# Fitting a minibinder to a HicB-like antitoxin

A surface that mixes aromatic, aliphatic and charged side chains poses a chemical dilemma: covering it hides greasy groups from water, but can also strip water from polar groups that then need new partners. The target here was such a case, a HicB-like antitoxin domain-containing protein from Desulfitobacteriaceae. All structures and effects on binding came from computer prediction, and none was measured.

Target sequence: MKKYVFTANIGKDEVTGKYKASFPYFPDCSVGGDTFLDTYFMAWTMLERYLYDLVKADMPIPEESYISDSPRQAAVPMEVDMLEIRRKYDKDLINKSIRIPRRLDDMAKAEKINFSQTLREALEEKLEIND

The starting design was a 63-residue helical minibinder that the modelling could not place reliably on the target.

Starting sequence: SEEEMQEKIDKIEELLDRLPSKKFFPIKRRLQALVKTLKELGIAGAEAIADELIKELEEVLNQ

Predicted complex (target, then binder):
């Protein structure tokens, strides 16, 4: 799984005092906010969602973006990890076949334990996923 | 200059340590990663980013 760094150009409109962020490689990805920090995090979230959508559609991800200079824009690097993106956004269910000891199966059924829910919760705990 | 940039990085790290951790925990890790990237890669515009971070972090801490 690959890490990517894309540059967000974040600038302030001095007339309105609002910030805007855009990505040179993704011209349809832009956000606006009231502060630099708000805009930065909104841009980060939009980038993560956009990259996830590309991967789900089996579309190519461009090479790392370049940094551009502008008197009214800060060139802000955003590092994203596709493994973390998939963990955050991938909610697809799949079937898994497992084998467990008969004794454990009997005890779990007597207690009416939901195997799928138990497995999901255990994996989320081991992977430190806190939804 | 490199010395001025390092002073700004040190200031940002100090301000991040002072943030109330429970309120700002979700953003603190990402800001620390940004600071590390600025420090290691010498990215163009790094001084402007550092100046904005200092300004906004000080505003948050002065609330």

Each step made one mutation in the incumbent, the best binder so far.

## The binder's helices and connecting loop

The first step, Val60 to Ala in binder helix 3, left predicted binding essentially unchanged. The smaller side chain made no lasting contact with the target, and the starting design remained the incumbent.

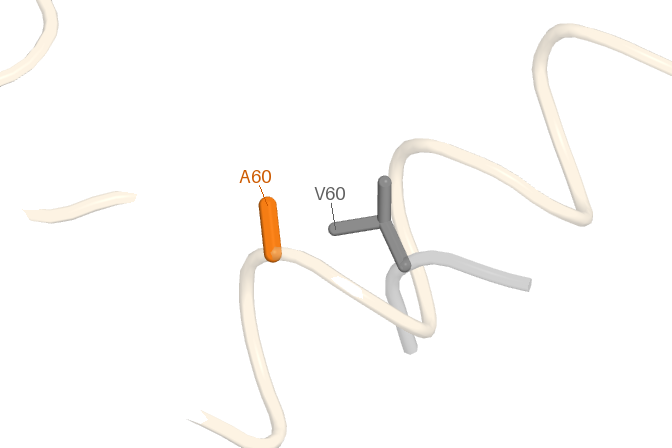
Val60 to Ala, with no target residue near enough to draw; close-ups show the old side chain gray, the new one orange and target residues blue. Throughout, dashed lines are the polar contacts of just the one model drawn; the discussion ignores those that don't recur across predictions.

Leu34 to Phe, in helix 2, also had a neutral predicted effect. An aromatic ring offered more nonpolar surface, but the binder's placement remained uncertain.

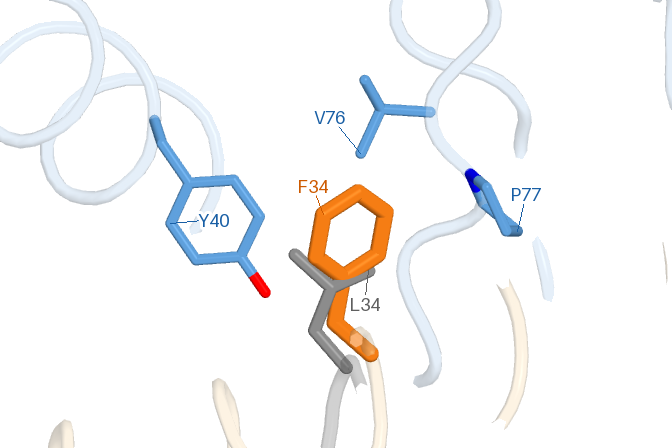
Leu34 to Phe, with target Tyr40, Val76 and Pro77.

Ala44 to Val was predicted to bind about as well as the incumbent. Adding a branched side chain to the loop between helices 2 and 3 produced no dependable binding mode.

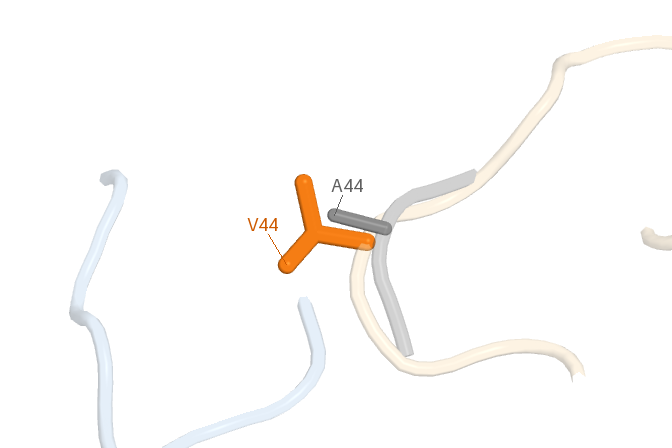
Ala44 to Val, with the old binder overlaid on the new pose and no target residue nearby.

Ile27 to Leu made little predicted difference. This helix 2 mutation moved a branch point without changing side-chain size, and the complex stayed poorly defined.

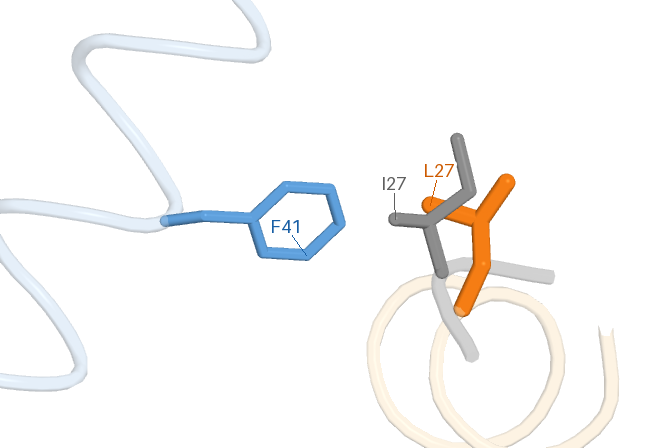
Ile27 to Leu, with target Phe41.

For Arg30 to Ile, also in helix 2, the predicted effect was again neutral. Isoleucine did settle against target Tyr40, Phe41 and Trp44, but trading a charge for this aromatic packing brought no clear gain, and arginine stayed.

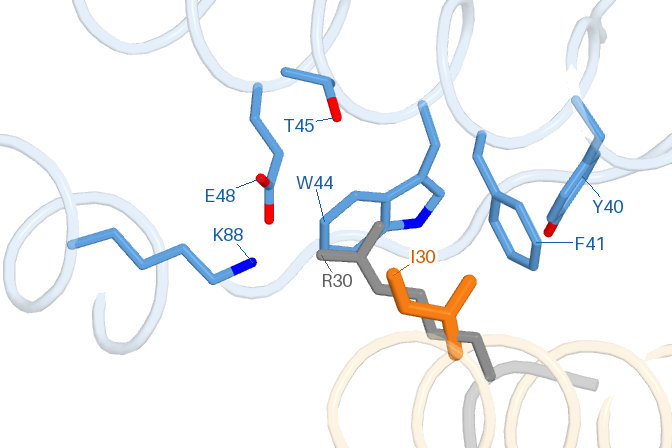
Arg30 to Ile, with target Tyr40, Phe41, Trp44, Thr45, Glu48 and Lys88.

Ile43 to Lys, in the loop, was predicted to bind neither better nor worse. The new positive charge found no steady partner on the target.

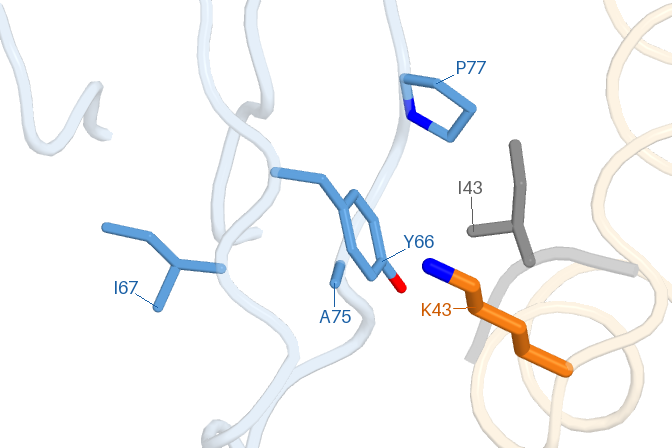
Ile43 to Lys, with target Tyr66, Ile67, Ala75 and Pro77.

Leu41 to Asn, in the same loop, was predicted to bind better and became the incumbent. The binder now had a defined placement, yet Asn41 made no persistent target contact, so its contacts did not explain the gain. Asparagine often suits turns and may have favored a useful loop shape.

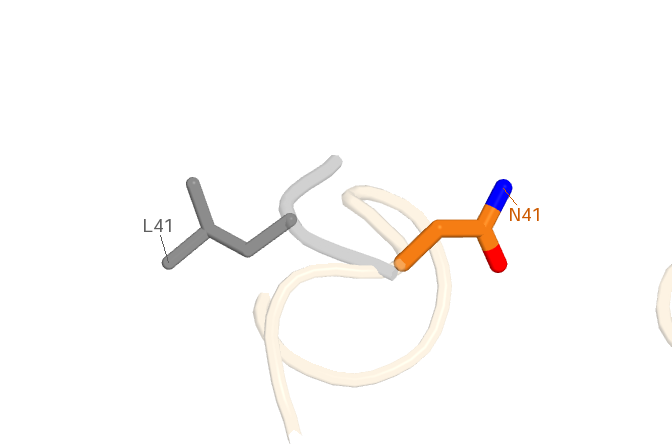
Leu41 to Asn, with the old binder overlaid on the new pose and no target residue nearby.

## Around target Phe36, Leu37 and Phe41

With Leu57 to Tyr, in helix 3, the binder was predicted to bind more weakly. Leucine had only grazed target Leu37, whereas the tyrosine variant could not be positioned with confidence. The larger ring may have crowded the interface or the binder's own core.

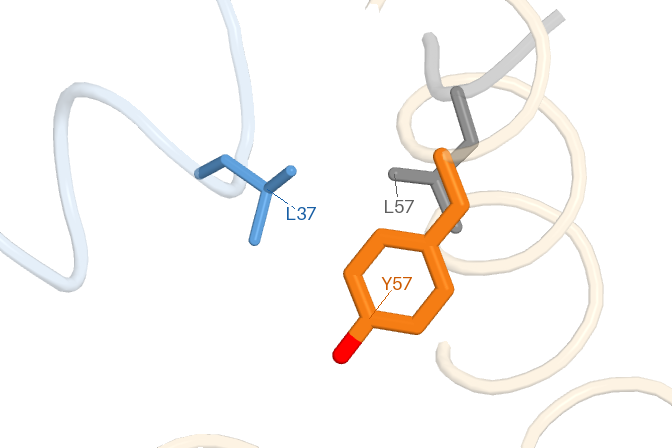
Leu57 to Tyr, with target Leu37.

Leu31 to Asn had a strongly negative predicted effect. This helix 2 leucine had rested against target Phe41, and without it the placement became unreliable. A small polar amide was probably a poor cover for an aromatic ring, and asparagine also tends to weaken helices.

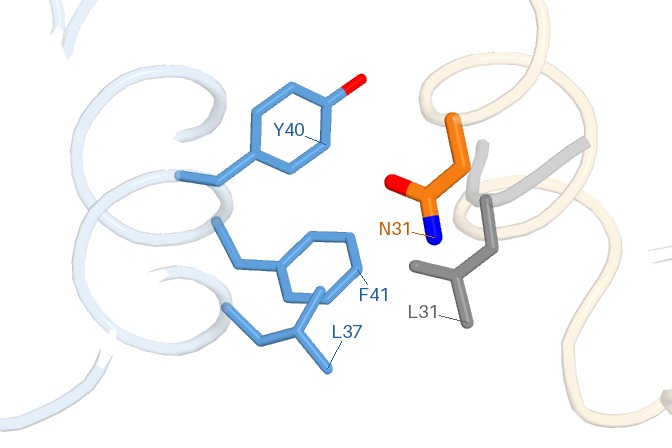
Leu31 to Asn, with target Leu37, Tyr40 and Phe41.

Glu52 to Trp, in helix 3, was predicted to bind far worse. Glutamate had lain against target Tyr19 and hydrogen-bonded to it; with tryptophan, no convincing complex emerged. The bulky indole could not accept hydrogen bonds as a carboxylate does, which plausibly contributed.

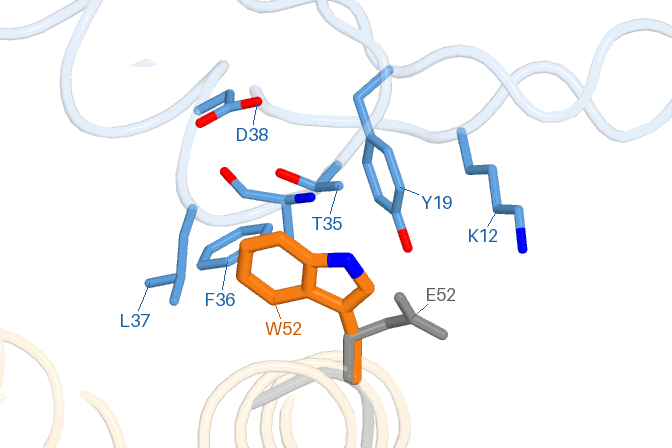
Glu52 to Trp, overlaid on the earlier pose, with target Tyr19, Thr35, Phe36 and Leu37.

Glu56 to Phe, one turn along, was predicted to bind far more tightly and was carried forward. Glutamate had contacted target Thr35, Phe36 and Leu37, hydrogen-bonding to the backbone of the latter two. Phenylalanine instead packed against target Leu37, a natural nonpolar pairing.

The wider interface rearranged too. Binder Ala33 met target Trp44, while binder Ile43 and Ala44 reached target Ala74 and Gln73, respectively. Binder Ile49 left target Ala74, and binder Glu52 let go of target Tyr19. The gain therefore probably reflected a reseating of the binder as well as the ring's own packing.

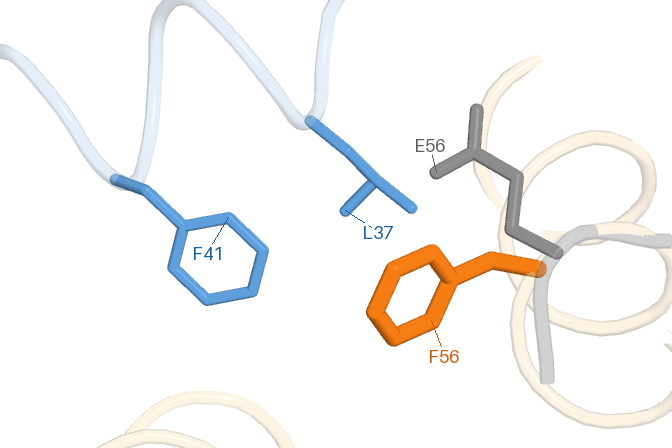
Glu56 to Phe, with the old binder overlaid on the new pose, beside target Leu37 and Phe41.

## The target's strand and the start of its helix

Ile43 to Leu, in the binder's loop, left predicted binding much as it was. Both isomers touched target Ala74, suggesting that the branching pattern mattered little. Isoleucine was retained.

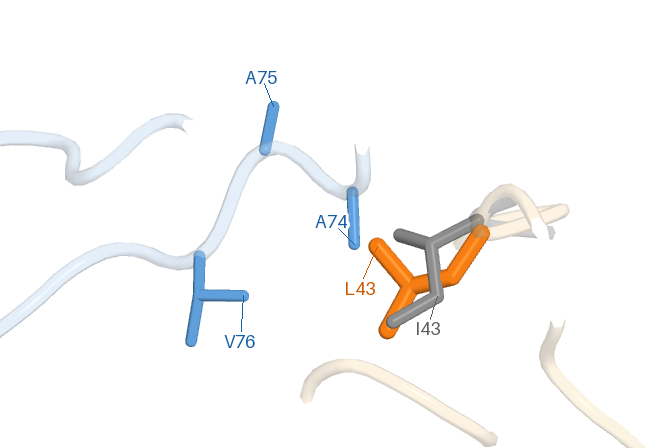
Ile43 to Leu, with target Ala74, Ala75 and Val76.

The predicted effect of Ile49 to Tyr, in helix 3, was strongly negative. Tyrosine kept isoleucine's contact with target Phe36 and also reached target Ala74, but binder Ala44 lost touch with target Gln73. The larger ring may have pushed the loop away: reaching more of the target did not guarantee a better fit.

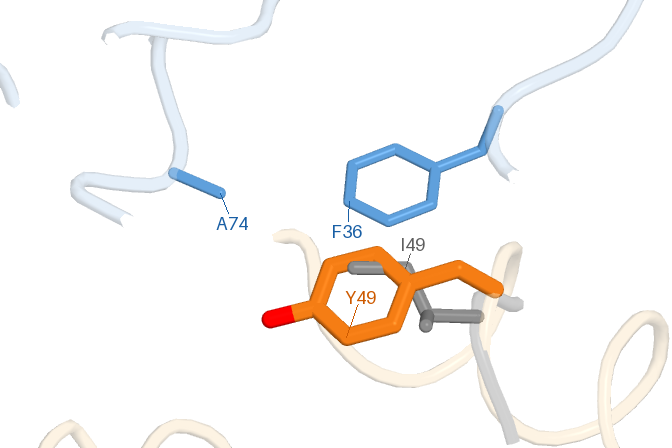
Ile49 to Tyr, with target Phe36 and Ala74.

Glu52 to Pro was predicted to bind much more weakly. In the incumbent, binder Glu52 had taken over the former role of Glu56, nestling against target Thr35, Phe36 and Leu37 and hydrogen-bonding to Thr35 and the backbone of the other two. Exposed amides at the start of a helix welcome a carboxylate.

With proline, the binder's placement became uncertain. Proline could have distorted helix 3, but it shared with tryptophan the loss of the carboxylate, so missing hydrogen bonds offered an explanation for both results.

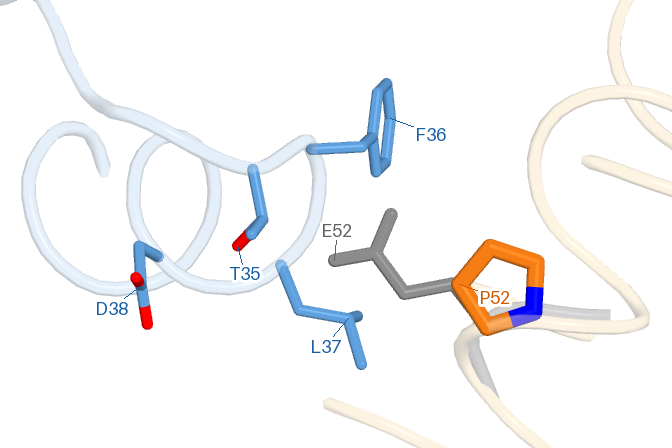
Glu52 to Pro, overlaid on the earlier pose, with target Thr35, Phe36, Leu37 and Asp38.

## The margins of the interface

Ile27 to Val, in helix 2, produced no clear change in predicted binding and was not kept. The shorter side chain still reached target Phe41, although binder Glu52 lost its packing against target Thr35. Like the earlier leucine, valine suggested that this position tolerated different aliphatic shapes.

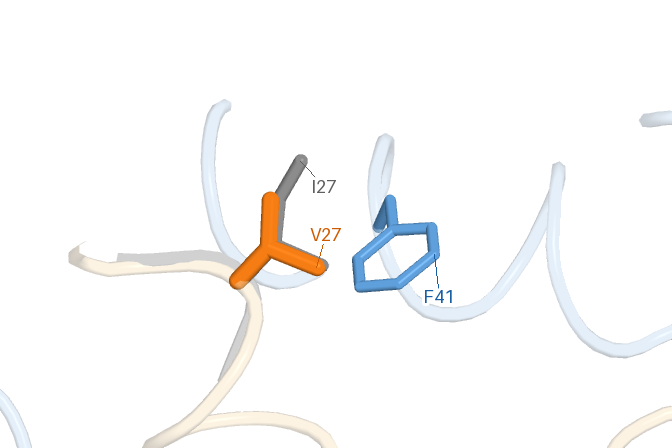
Ile27 to Val, with target Phe41.

Pro26 to Asp, near the start of helix 2, had a positive predicted effect and gave a new incumbent. Proline had made no consistent target contact. Aspartate formed a salt bridge with target Lys88, though it also sat near the like-charged target Glu84.

Binder Arg29 gained a salt bridge with target Glu48 while approaching the positive target Lys88, and binder Phe56 gained contact with target Phe41 as binder Ile27 lost it. The new attractions and packing apparently outweighed the repulsions.

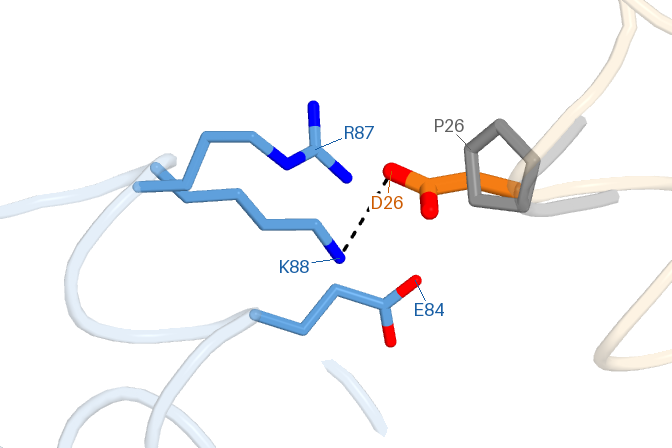
Pro26 to Asp, with target Glu84, Arg87 and Lys88.

Ala48 to Gly, in helix 3, was predicted to bind about equally well and was set aside. Neither residue engaged the target steadily. Binder Glu52 lost its packing against target Thr35, again without evident cost.

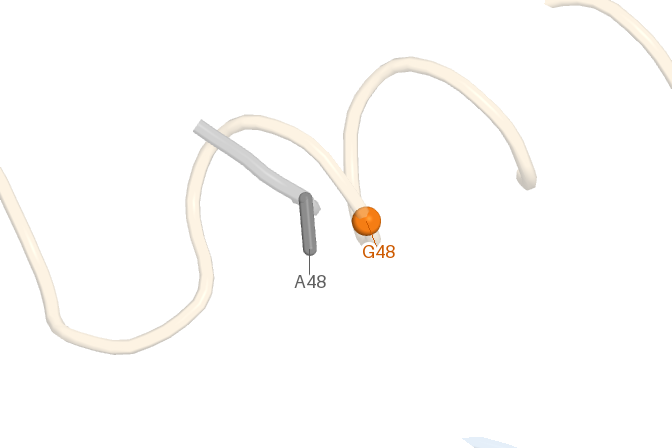
Ala48 to Gly, with no target residue near enough to draw.

Ile43 to Leu, repeated in the loop of the Asp26 incumbent, had a neutral predicted effect. Either side chain lay against target Ala74, and the incumbent stood.

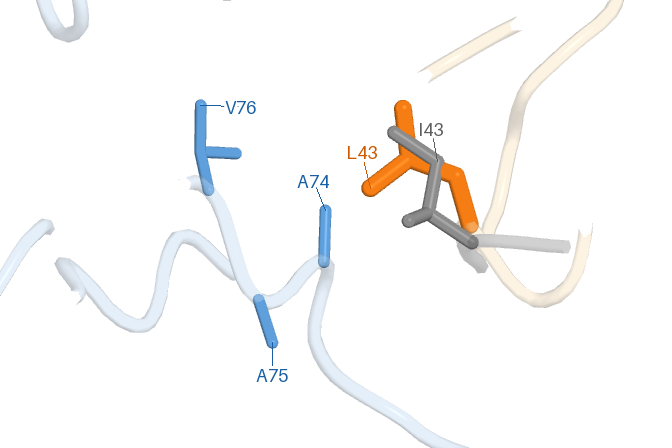
Ile43 to Leu in the Asp26 design, with target Ala74, Ala75 and Val76.

## The assembled interface

The best design carried Leu41 to Asn, Glu56 to Phe and Pro26 to Asp. It was predicted to bind far better than the starting design, with a confidently modelled interface.

Final sequence: SEEEMQEKIDKIEELLDRLPSKKFFDIKRRLQALVKTLKENGIAGAEAIADELIKFLEEVLNQ

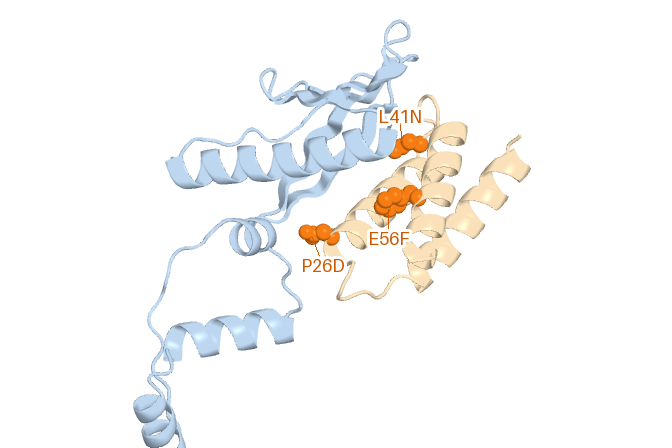
The final complex, with the target pale blue, the binder pale orange and side chains differing from the start as orange spheres.

The predictions favored a nonpolar center over the target's helical face. Binder Phe56 covered target Leu37 and Phe41, with binder Leu31 also on Phe41 and Ile49 on target Phe36. Binder Ala33, Leu34 and Leu53 completed the patch, although their individual contributions were not established.

Around that center, the predictions favored matched polar groups: binder Glu52 at the exposed backbone of target Phe36 and Leu37, and binder Asp26 opposite target Lys88. Binder Arg29 and Arg30 both paired with target Glu48, though neither was shown to be essential. In the binder's loop, asparagine was preferred to leucine at position 41 despite making no steady contact, while position 43 accepted either isoleucine or leucine.

The predictions argued against a small polar residue at binder position 31, tyrosine at 49 or 57, and replacing the carboxylate at 52 with tryptophan or proline. Aromatic bulk was favored only at position 56, where it met a nonpolar surface and Glu52 could take over the backbone hydrogen bonds.